# Redesigning an antibody Fv against the toxin RelE

The target is the bacterial addiction module toxin RelE.

Target sequence: MYEAIFYDDPETGREPVREYLKGLGDRISGYIYGILLHIESNGQLPGFPLASHVEGAIWELRFHKQGIYPRILYATVVGARLILLEGFTKTTRETPDKHKKAAKNRLAEFLKRSENQKSLAKESKRHGKSKKKK

Starting antibody Fv, VH then VL: VH: EVQLVESGGGLVQPGRSLRLSCAASGFTLSKYSMHWVRQAPGKGLEWVSGILRSWHSDGYADSVKGRFTISRDNAKNSLYLQMNSLRAEDTALYYCAKALPSRDHPTHALDVWGQGTMVTVSS VL: DIQMTQSPSSVSASVGDRVTITCRATQGIDILLAWYQQKPGKAPKLLIYAASNLQSGVPSRFSGSGSGTDFTLTISSLQPEDFATYYCQQDNPLASTFGGGTKVEIK

Predicted complex (target, then binder):
């Protein structure tokens, strides 16, 4: 069983992905929340075409609904957790560098809190390959 | 036995408030997304509201948004619907329902239903 | 919101007939559609989830098909106990919608 966690800014408490989803309205966000609930209950990491690798430890969940293409950047961390780092609506073929940078910065900050840098070391060895199951 | 039992319905004047309760037995309510569905006399089913098992997220039909609030109390294994500013068009039998777990498919179909509690809004 | 249109609104059929009920969504809902049976004075009963998956305890004469916007519930050989109203539902957990219902009457 996996747990999806919204990244929260340590100073403000803001959750960028939750705010992004709220901005999409109940119909699109409900669809996306429904997929997140499925990922949690299924107990397996998402695979292609729902998920694809972006860069390093950063992966993206890919949605297509009502003519728009929402994306959620995430990383998998120890303890069967998916940390949701950045949400945006795709307008180009490649993920814009600003979103990758935001996700990487948030992941780095998140990992400092845990004091367990090895919690991501297994996931870093998987960059450039399919996600490890379990 | 898995059961949902609604209560709190009754006759109420327009503009007033009413709180519906739904007691769950035979399962832990907080492990599932929970919903309210209503049916006006002689009419079809209308989804009213849902609350997700995770992230404290909830949703409402446009017809009730801003007037109704869904909530749950895990210690009492109960679901609630607070209905404010009631209107004649809110008259219906109100069902409590449990969603399927999203294990094999990302479905949120409603597999367990109560027998409903009747709300009548009339002058 | 996504509108769900059921047709026909009613159908009269004989025992043993094949009955087909359709449901159309105003926008694509993938396979996120459920079918319910409701008899007078009773709560709805789930028949089909995720467009085509038979709920436990539901007779095999019921089947569902479709994806995207067009969905079908089929009763392959109508039985007297199948007299009921049938509803489709797009089951978005925060913005769900039911169809208007189809009443099946036994001649």
């Amino acid at each position: 069983m996996y747990e999806a966690i919204f990244y929260d800014d340590p100073e403000t408490g803001r959750e960028p992905v939750r705010e992004y989803l709220k901005g999409l309205g109940d119909r699109i966000s409900g669809y996306i929340y429904g997929i997140l609930l499925h990922i949690e209950s299924n107990g397996q990491l998402p695979g292609f075409p729902l998920a694809s690798h972006v860069e390093g430890a950063i992966w993206e969940l890919r949605f297509h609904k009502q003519g728009i293409y929402p994306r959620i950047l995430y990383a998998t961390v120890v303890g069967a957790r998916l940390i949701l780092l950045e949400g945006f609506t795709k307008t180009t073929r490649e993920t814009p560098d600003k979103h990758k940078k935001a996700a990487k910065n948030r992941l780095a900050e998140f990992l400092k809190r845990s004091e367990n840098q090895k919690s991501l070391a297994k996931e870093s060895k998987r960059h450039g390959k399919s996600k490890k199951k379990k | 036995e898995v059961q949902l039992v609604e209560s709190g319905g009754g006759l109420v004047q327009p503009g007033r408030s009413l709180r519906l309760s739904c007691a769950a037995s035979g399962f832990t309510l907080s492990k599932y997304s929970m919903h309210w569905v209503r049916q006006a006399p002689g009419k079809g089913l209308e989804w009213v509201s849902g609350i997700l098992r995770s992230w404290h997220s909830d949703g409402y039909a446009d017809s009730v948004k801003g007037r109704f609030t869904i909530s749950r109390d895990n210690a009492k294994n109960s679901l609630y619907l607070q209905m404010n500013s009631l209107r004649a068009e809110d008259t219906a039998l109100y069902y409590c329902a449990k969603a399927l777990p999203s294990r094999d498919h990302p479905t949120h179909a409603l597999d367990v239903w109560g027998q409903g509690t009747m709300v009548t809004v009339s002058s | 919101d996504i509108q769900m249109t059921q047709s026909p609104s009613s159908v009269s059929a004989s025992v043993g007939d094949r009955v087909t009920i359709t449901c159309r969504a105003t926008q694509g809902i993938d396979i996120l559609l459920a079918w319910y049976q409701q008899k007078p004075g009773k709560a709805p009963k789930l028949l089909i989830y995720a467009a085509s998956n038979l709920q436990s305890g539901v007779p095999s004469r019921f089947s569902g098909s479709g994806s995207g916007t067009d969905f079908t519930l089929t009763i392959s050989s109508l039985q007297p106990e199948d007299f009921a109203t049938y509803y489709c539902q797009q089951d978005n957990p925060l913005a769900s919608t039911f169809g208007g219902g189809t009443k099946v009457e036994i001649k």

What follows, structures and outcomes alike, was computed with a structural model; it is plausible, but no experiment has tested it. Residues are numbered sequentially along each chain.

## VH Trp55→Phe with VH Ser57→Gly

Both changes fell in CDR-H2 of the starting design, the first baseline. Trp55 lay against the target's Ala4, Phe6, Tyr33, Leu36, Leu37 and Glu40. Its side chain hydrogen-bonded to the backbone of Ala4, and its own backbone bonded to Arg18. Ser57 only grazed Arg18 and Tyr33.

The pair was predicted to boost binding, and this mutant became the new baseline. Phe55 kept all six packing partners and the backbone bond to Arg18, giving up only the side-chain bond to Ala4. Gly57 had no lasting contact. In CDR-H3, the backbones of Pro101 and Ser102 now bonded to Ser41, and the His108 side chain to the backbone of Gly34, while Arg53 lost a salt bridge with Glu40. A likely reason is that this greasy patch needs an aromatic ring more than it needs tryptophan's polar group, though the glycine's share is unknown.

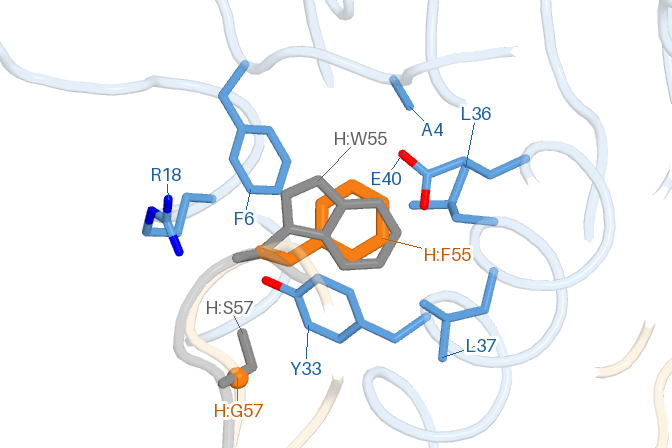
Close-up of VH Trp55→Phe and Ser57→Gly, with the old side chains in gray, the new ones in orange and target residues Ala4, Phe6, Arg18, Tyr33, Leu36, Leu37 and Glu40 in blue. Only one of the repeated predictions is pictured each time, with dashes for its possible hydrogen bonds; the text follows the consensus of the predictions, so the two can differ.

## VH Ser54→Leu with VL Gly28→Glu

Ser54, in CDR-H2, hydrogen-bonded to the target's Glu40. Gly28, in CDR-L1, reached Lys65 through its backbone.

The mutant scored far below the baseline, which was kept. Leu54 made no lasting contact, whereas Glu28 preserved the backbone bond to Lys65. Arg53 regained its salt bridge with Glu40 but lost its bond to the backbone of Leu37, and Phe55 came away from Ala4 and Phe6. Leucine cannot hydrogen-bond through its side chain, so it probably suits a spot facing an acidic residue poorly. The effect of Glu28 cannot be separated out.

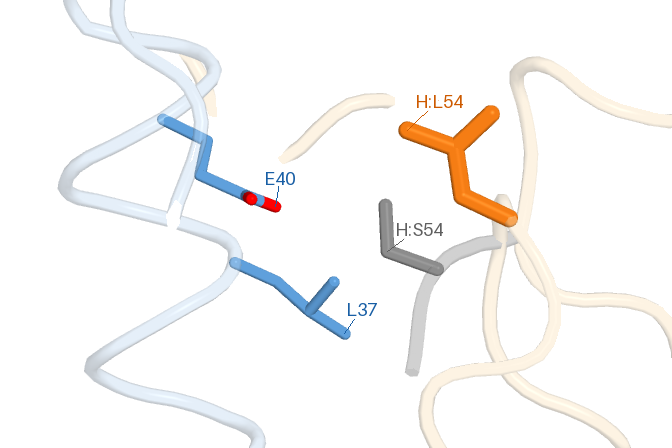
Close-up of VH Ser54→Leu with target residues Leu37 and Glu40.

## VH Pro101→Ile with VH His108→Asn

Both positions are in CDR-H3. The backbone of Pro101 bonded to the target's Ser41. His108 packed against Gly34 and Leu37, and its side chain bonded to the backbone of Gly34.

The computed effect was close to neutral, and the baseline stayed as it was. Ile101 and Asn108 were both left with only marginal contact to their old partners. Ser102 lost its hold on His38, while the backbone of Arg103 picked up a bond to that same residue. That exchange may have offset part of the loss, but the contacts do not fully explain why so little changed.

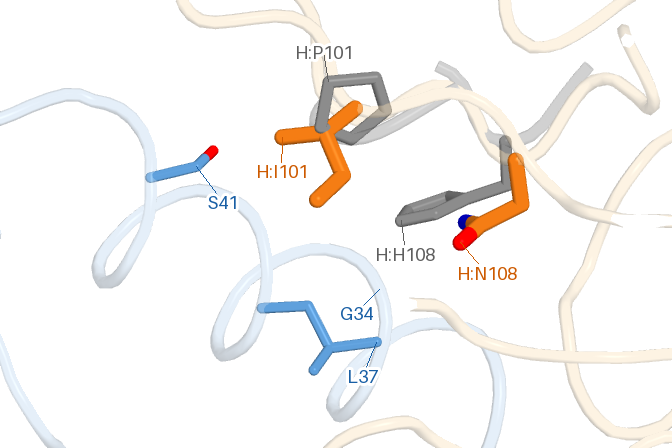
Close-up of VH Pro101→Ile and His108→Asn with target residues Gly34, Leu37 and Ser41.

## VH Ser102→Asp with VL Leu32→Gln

Ser102, in CDR-H3, packed against the target's His38 and made backbone bonds to His38 and Ser41. Leu32, in CDR-L1, packed on Tyr31.

The modelled interaction got weaker, so the baseline was retained. Asp102 kept both backbone bonds and even added a side-chain bond to Ser41 and packing on Leu37. Gln32 touched Tyr31 and Lys65 only lightly. Elsewhere in CDR-H3, Pro101 lost its bond to Ser41, and His108 lost its bond to Gly34 and its packing on Leu37. The new bond from Asp102 probably did not repay those losses, but the two changes cannot be told apart.

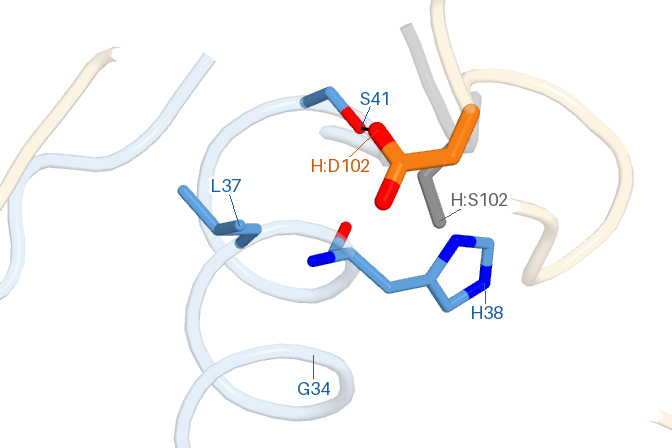
Close-up of VH Ser102→Asp with target residues Gly34, Leu37, His38 and Ser41.

## VH Arg103→Tyr with VL Pro93→Arg

Arg103, in CDR-H3, bonded to the target's Asn42 through its backbone. Pro93, in CDR-L3, packed on Gly30 and Gly34.

This combination was computed to be strongly unfavorable, and the baseline stood. The model could not settle on a dependable placement for the mutant, so there are no new contacts to read. One possible reason is that a long, charged arginine fits badly where a compact proline sat against two glycines. The bulky tyrosine could equally be at fault.

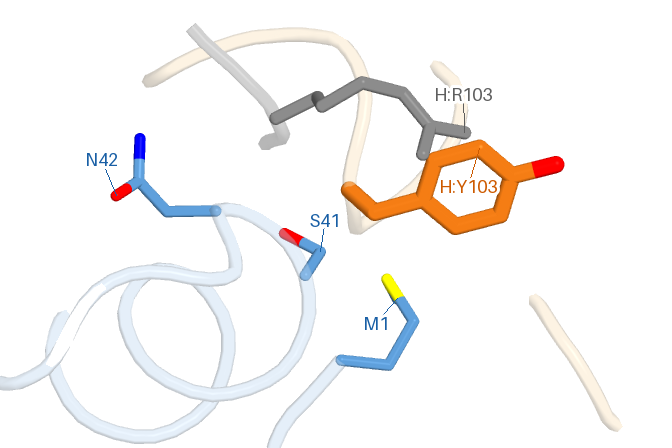
Close-up of VH Arg103→Tyr, the mutant laid onto the earlier design's pose, with target residues Met1, Ser41 and Asn42.

## VH Arg103→Met with VL Leu94→Phe

Arg103 was changed again, this time to a flexible, uncharged side chain. Its partner was Leu94 in CDR-L3, which packed on the target's Gly30 and Tyr33.

The predicted effect was heavily negative, and the baseline did not move. Again the complex had no trustworthy arrangement, so the fate of each contact is unknown. Phenylalanine is larger than leucine and may crowd the surface near Gly30, but nothing here isolates it from Met103.

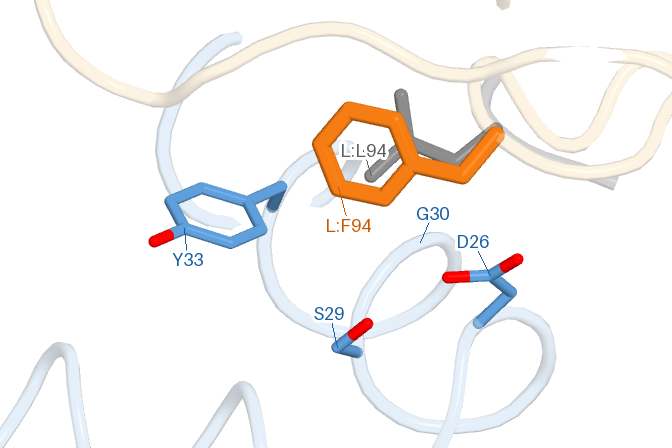
Close-up of VL Leu94→Phe with target residues Asp26, Ser29, Gly30 and Tyr33.

## VH Arg103→Gln with VL Leu32→Ile

Here Arg103, still bonded to the target's Asn42 only through its backbone, became a polar, neutral residue. Leu32, packed on Tyr31, became its branched isomer.

The mutant scored level with the baseline, which was kept. Gln103 held the backbone bond to Asn42 and also packed on Ser41, while Ile32 lost steady contact with the target. Glutamine is polar, as arginine is, which probably lets it sit comfortably beside Ser41 and Asn42 without a charge.

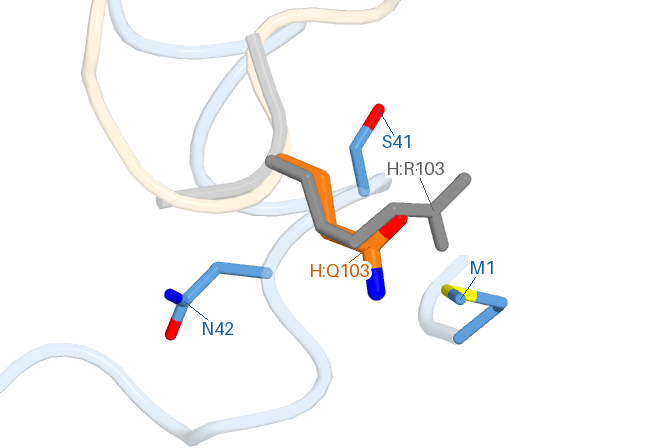
Close-up of VH Arg103→Gln with target residues Met1, Ser41 and Asn42.

## VH Gly57→Lys with VH Arg103→Lys

Gly57, in CDR-H2, had no steady contact with the target. Arg103, in CDR-H3, had its backbone bond to Asn42.

The pair was predicted to boost binding, and the mutant replaced the baseline. Lys57 formed a salt bridge with the target's Asp26 and packed on Tyr33. Lys103 kept the bond to Asn42 and packed on Ser41. Other contacts appeared too: VH Leu52 packed on Leu37, VL Gln27 bonded to Gln66, and VL Asp30 bonded to Tyr31. The attraction between Lys57 and the oppositely charged Asp26 is the likeliest source of the gain, although Lys103 arrived with it and may have contributed.

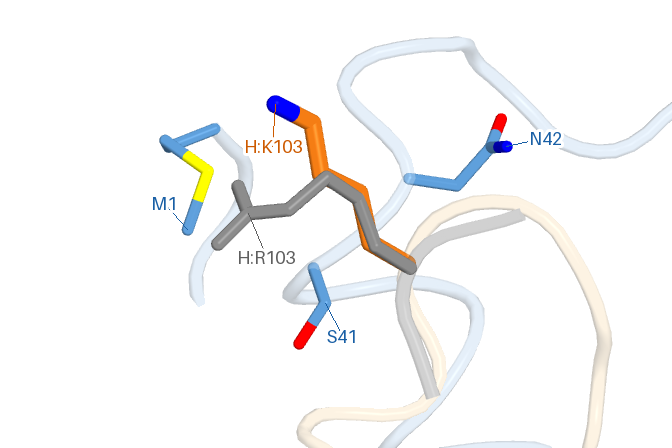
Close-up of VH Arg103→Lys with target residues Met1, Ser41 and Asn42.

## VH Lys57→Arg with VL Ala95→Ser

The new Lys57, paired with the target's Asp26 and resting on Tyr33, was exchanged for the other long basic residue. Ala95, in CDR-L3, packed on Arg27.

Predicted binding was essentially unchanged, and the baseline remained in place. Arg57 kept the salt bridge and the packing on Tyr33 and added a hydrogen bond to Ser29. Ser95 touched Asp26 as well as Arg27. Both basic side chains can pair with Asp26, which probably explains the similarity; why the extra contacts brought no gain is unclear.

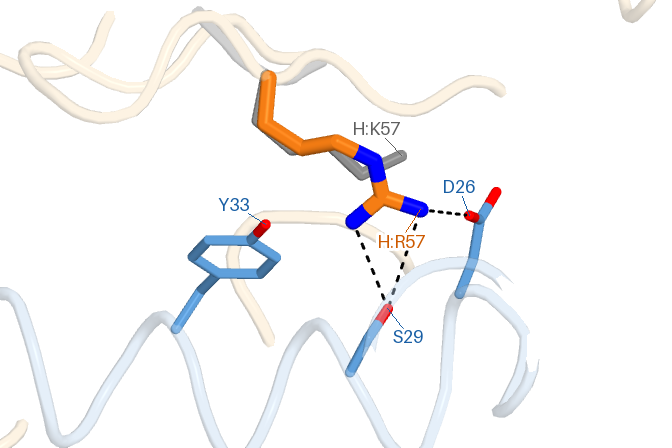
Close-up of VH Lys57→Arg with target residues Asp26, Ser29 and Tyr33.

## VH Asp104→Asn with VL Pro93→Gln

Asp104, in CDR-H3, came only marginally near the target's His38 and Asn42. Pro93 packed on Gly30 and Gly34, as before.

The mutant scored far below the baseline, which was carried on. No reliable placement emerged. Asparagine removes a negative charge while barely altering size, and glutamine replaces a compact, rigid residue with a longer, polar one. Either could matter, and the contacts cannot say which did.

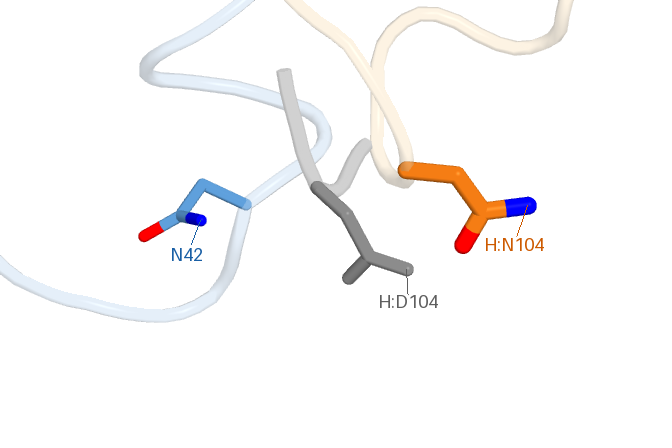
Close-up of VH Asp104→Asn, the mutant laid onto the earlier design's pose, with target residue Asn42.

## VH Arg53→Ile with VH Ser54→Thr

These neighbors sit in CDR-H2. Arg53 packed on the target's Leu37, and its side chain bonded to the backbone of Leu37 and to Ser41. Ser54 bonded to Glu40.

Binding was predicted to diminish, and the baseline was unchanged. Ile53 made no lasting contact, while Thr54 kept the bond to Glu40. Isoleucine cannot replace arginine's hydrogen bonds, so the loss at position 53 is the more likely cause.

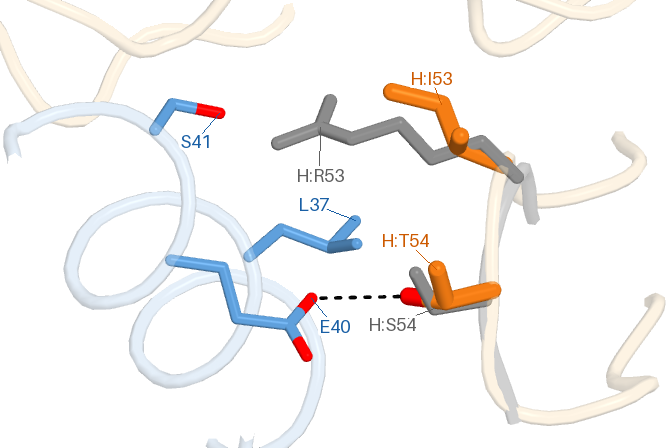
Close-up of VH Arg53→Ile and Ser54→Thr with target residues Leu37, Glu40 and Ser41.

## VH Ser33→Thr with VH His56→Ser

Ser33, in CDR-H1, lay at the margin of the target's Leu37. His56, in CDR-H2, was similarly peripheral to Arg18.

The computed effect was negligible, leaving the baseline in place. Thr33 and Ser56 kept the same faint contacts, and VL Gln27 lost its bond to Gln66. Since neither original side chain was doing much at the interface, there was probably little to gain or lose.

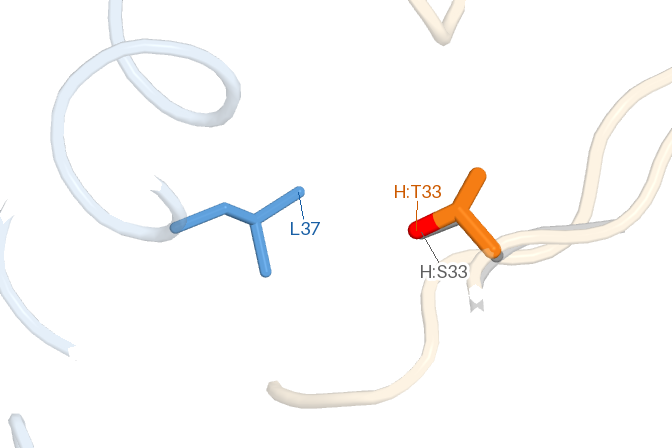
Close-up of VH Ser33→Thr with target residue Leu37.

## VL Asp30→Met with VL Leu32→Gly

Both residues are in CDR-L1 and met the target's Tyr31: Asp30 by a hydrogen bond, Leu32 by packing.

The mutant was predicted to bind about as well as the baseline, which was not replaced. Met30 packed on Tyr31 in place of the hydrogen bond, and Gly32 touched nothing steadily. The bond between VL Gln27 and Gln66 disappeared as well. Met30's nonpolar contact with the aromatic ring may have made up for some of what was lost.

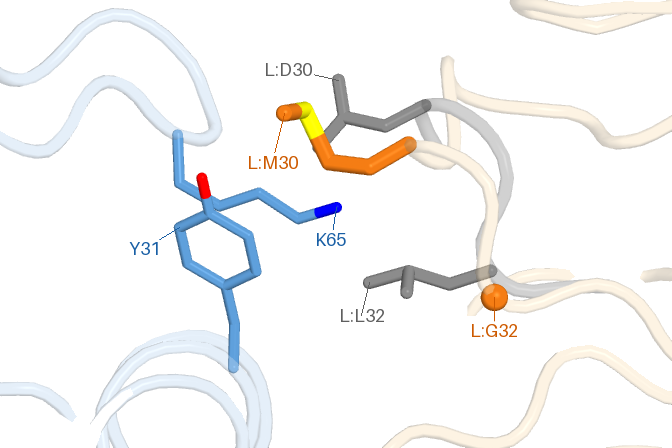
Close-up of VL Asp30→Met and Leu32→Gly with target residues Tyr31 and Lys65.

## VH Leu52→Lys with VL Leu94→Ser

Leu52, in CDR-H2, packed on the target's Tyr33 and Leu37. Leu94, in CDR-L3, packed on Gly30 and Tyr33.

The predicted effect was severely negative, and the baseline held. The model found no arrangement it could support. Both changes put polar side chains where nonpolar ones had packed, which probably weakened the greasy contact around Tyr33, but their shares cannot be divided.

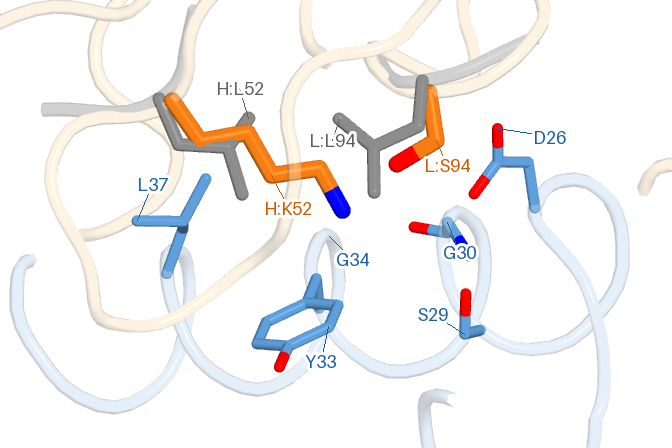
Close-up of VH Leu52→Lys and VL Leu94→Ser, the mutant laid onto the earlier design's pose, with target residues Asp26, Ser29, Gly30, Tyr33, Gly34 and Leu37.

## VH Lys103→Arg with VL Leu32→Ile

Lys103, in CDR-H3, packed on the target's Ser41 and bonded to Asn42 through its backbone. Leu32 packed on Tyr31.

No meaningful difference was predicted, and the baseline stayed. Arg103 reproduced both contacts of the lysine. Ile32 lost its steady contact, and the bonds from VL Gln27 to Gln66 and from VL Asp30 to Tyr31 vanished. Arginine and lysine share length and charge, which likely makes them interchangeable here.

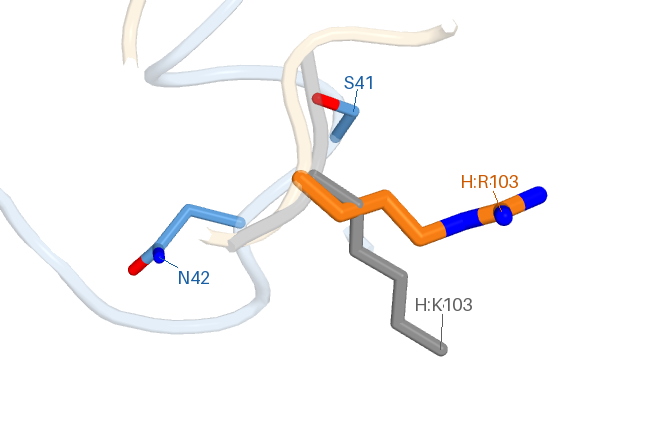
Close-up of VH Lys103→Arg with target residues Ser41 and Asn42.

## VH Lys57→Tyr with VH Asp104→Glu

Lys57, in CDR-H2, held its salt bridge with the target's Asp26 and packed on Tyr33. Asp104, in CDR-H3, was only loosely near His38 and Asn42.

The mutant scored below the baseline, which therefore remained. Tyr57 still packed on Tyr33 but had no salt bridge. Glu104 stayed near His38 alone. VH Leu52 left Leu37, and the VL bonds to Gln66 and Tyr31 were lost. The missing positive charge opposite Asp26 is a likely cause, with some doubt because Glu104 came along.

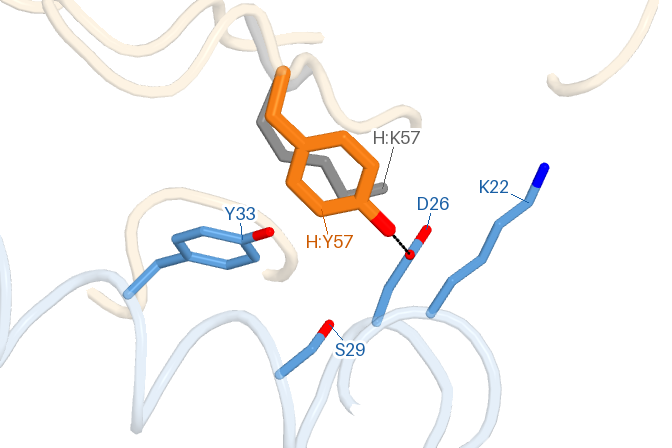
Close-up of VH Lys57→Tyr with target residues Lys22, Asp26, Ser29 and Tyr33.

## The best design

The overall best was the mutant that introduced Lys57 and Lys103 on top of Phe55. It differs from the start at just those three VH positions and was predicted to bind far better.

Final antibody Fv, VH then VL: VH: EVQLVESGGGLVQPGRSLRLSCAASGFTLSKYSMHWVRQAPGKGLEWVSGILRSFHKDGYADSVKGRFTISRDNAKNSLYLQMNSLRAEDTALYYCAKALPSKDHPTHALDVWGQGTMVTVSS VL: DIQMTQSPSSVSASVGDRVTITCRATQGIDILLAWYQQKPGKAPKLLIYAASNLQSGVPSRFSGSGSGTDFTLTISSLQPEDFATYYCQQDNPLASTFGGGTKVEIK

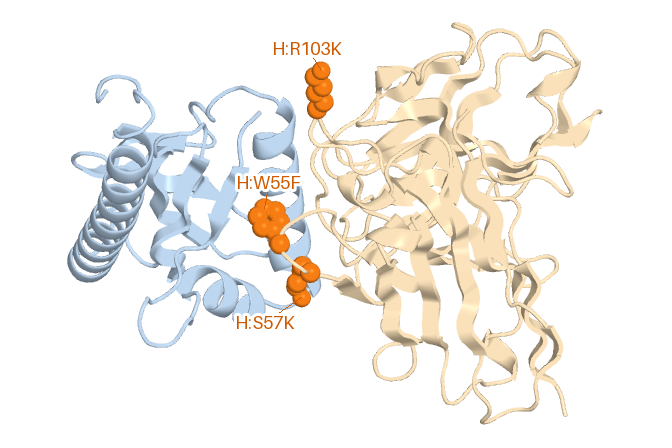
The whole final complex, with the target in pale blue, the binder in pale orange and the side chains that differ from the start as orange spheres.

## What this target wants from a binder

The predictions favor a CDR-H2 that combines greasy and charged contacts. At VH55, an aromatic ring should cover the patch formed by Ala4, Phe6, Tyr33, Leu36 and Leu37; phenylalanine appeared sufficient. VH52 seems to want a nonpolar side chain against Tyr33 and Leu37, although lysine there was tried only alongside a light-chain change. VH53 favors arginine, which bonds to Leu37's backbone and to Ser41. VH54 favors a small hydroxyl residue facing Glu40: threonine kept that bond, and leucine lost it. VH57 favors lysine or arginine to pair with Asp26, and tyrosine looked like a poor substitute.

In CDR-H3, VH103 accepted arginine, lysine and glutamine beside Ser41 and Asn42. Tyrosine and methionine appeared only in failing pairs, so they are suspect rather than excluded. VH102 is best left as serine, with the same caution about aspartate. Some contacts seem dispensable: the mutant that weakened those at VH101 and VH108 held level.

In the light chain, Pro93 and Leu94 call for the most care. Every change tried at either one, beside Gly30 and its neighbors, came in a pair with a large predicted loss, though never alone. Compact, nonpolar residues are the safer choice there. VL32 is more forgiving, since isoleucine and glycine both appeared in neutral mutants.

Overall, the predictions favor keeping the greasy core around Tyr33 and Leu37, placing positive charge opposite Asp26, and keeping hydrogen-bonding side chains near Glu40 and Ser41. They advise against nonpolar replacements at VH53 and VH54, and against bulky or polar ones at VL93 and VL94. An added contact is no guarantee of a gain: several mutants acquired new bonds without any predicted improvement.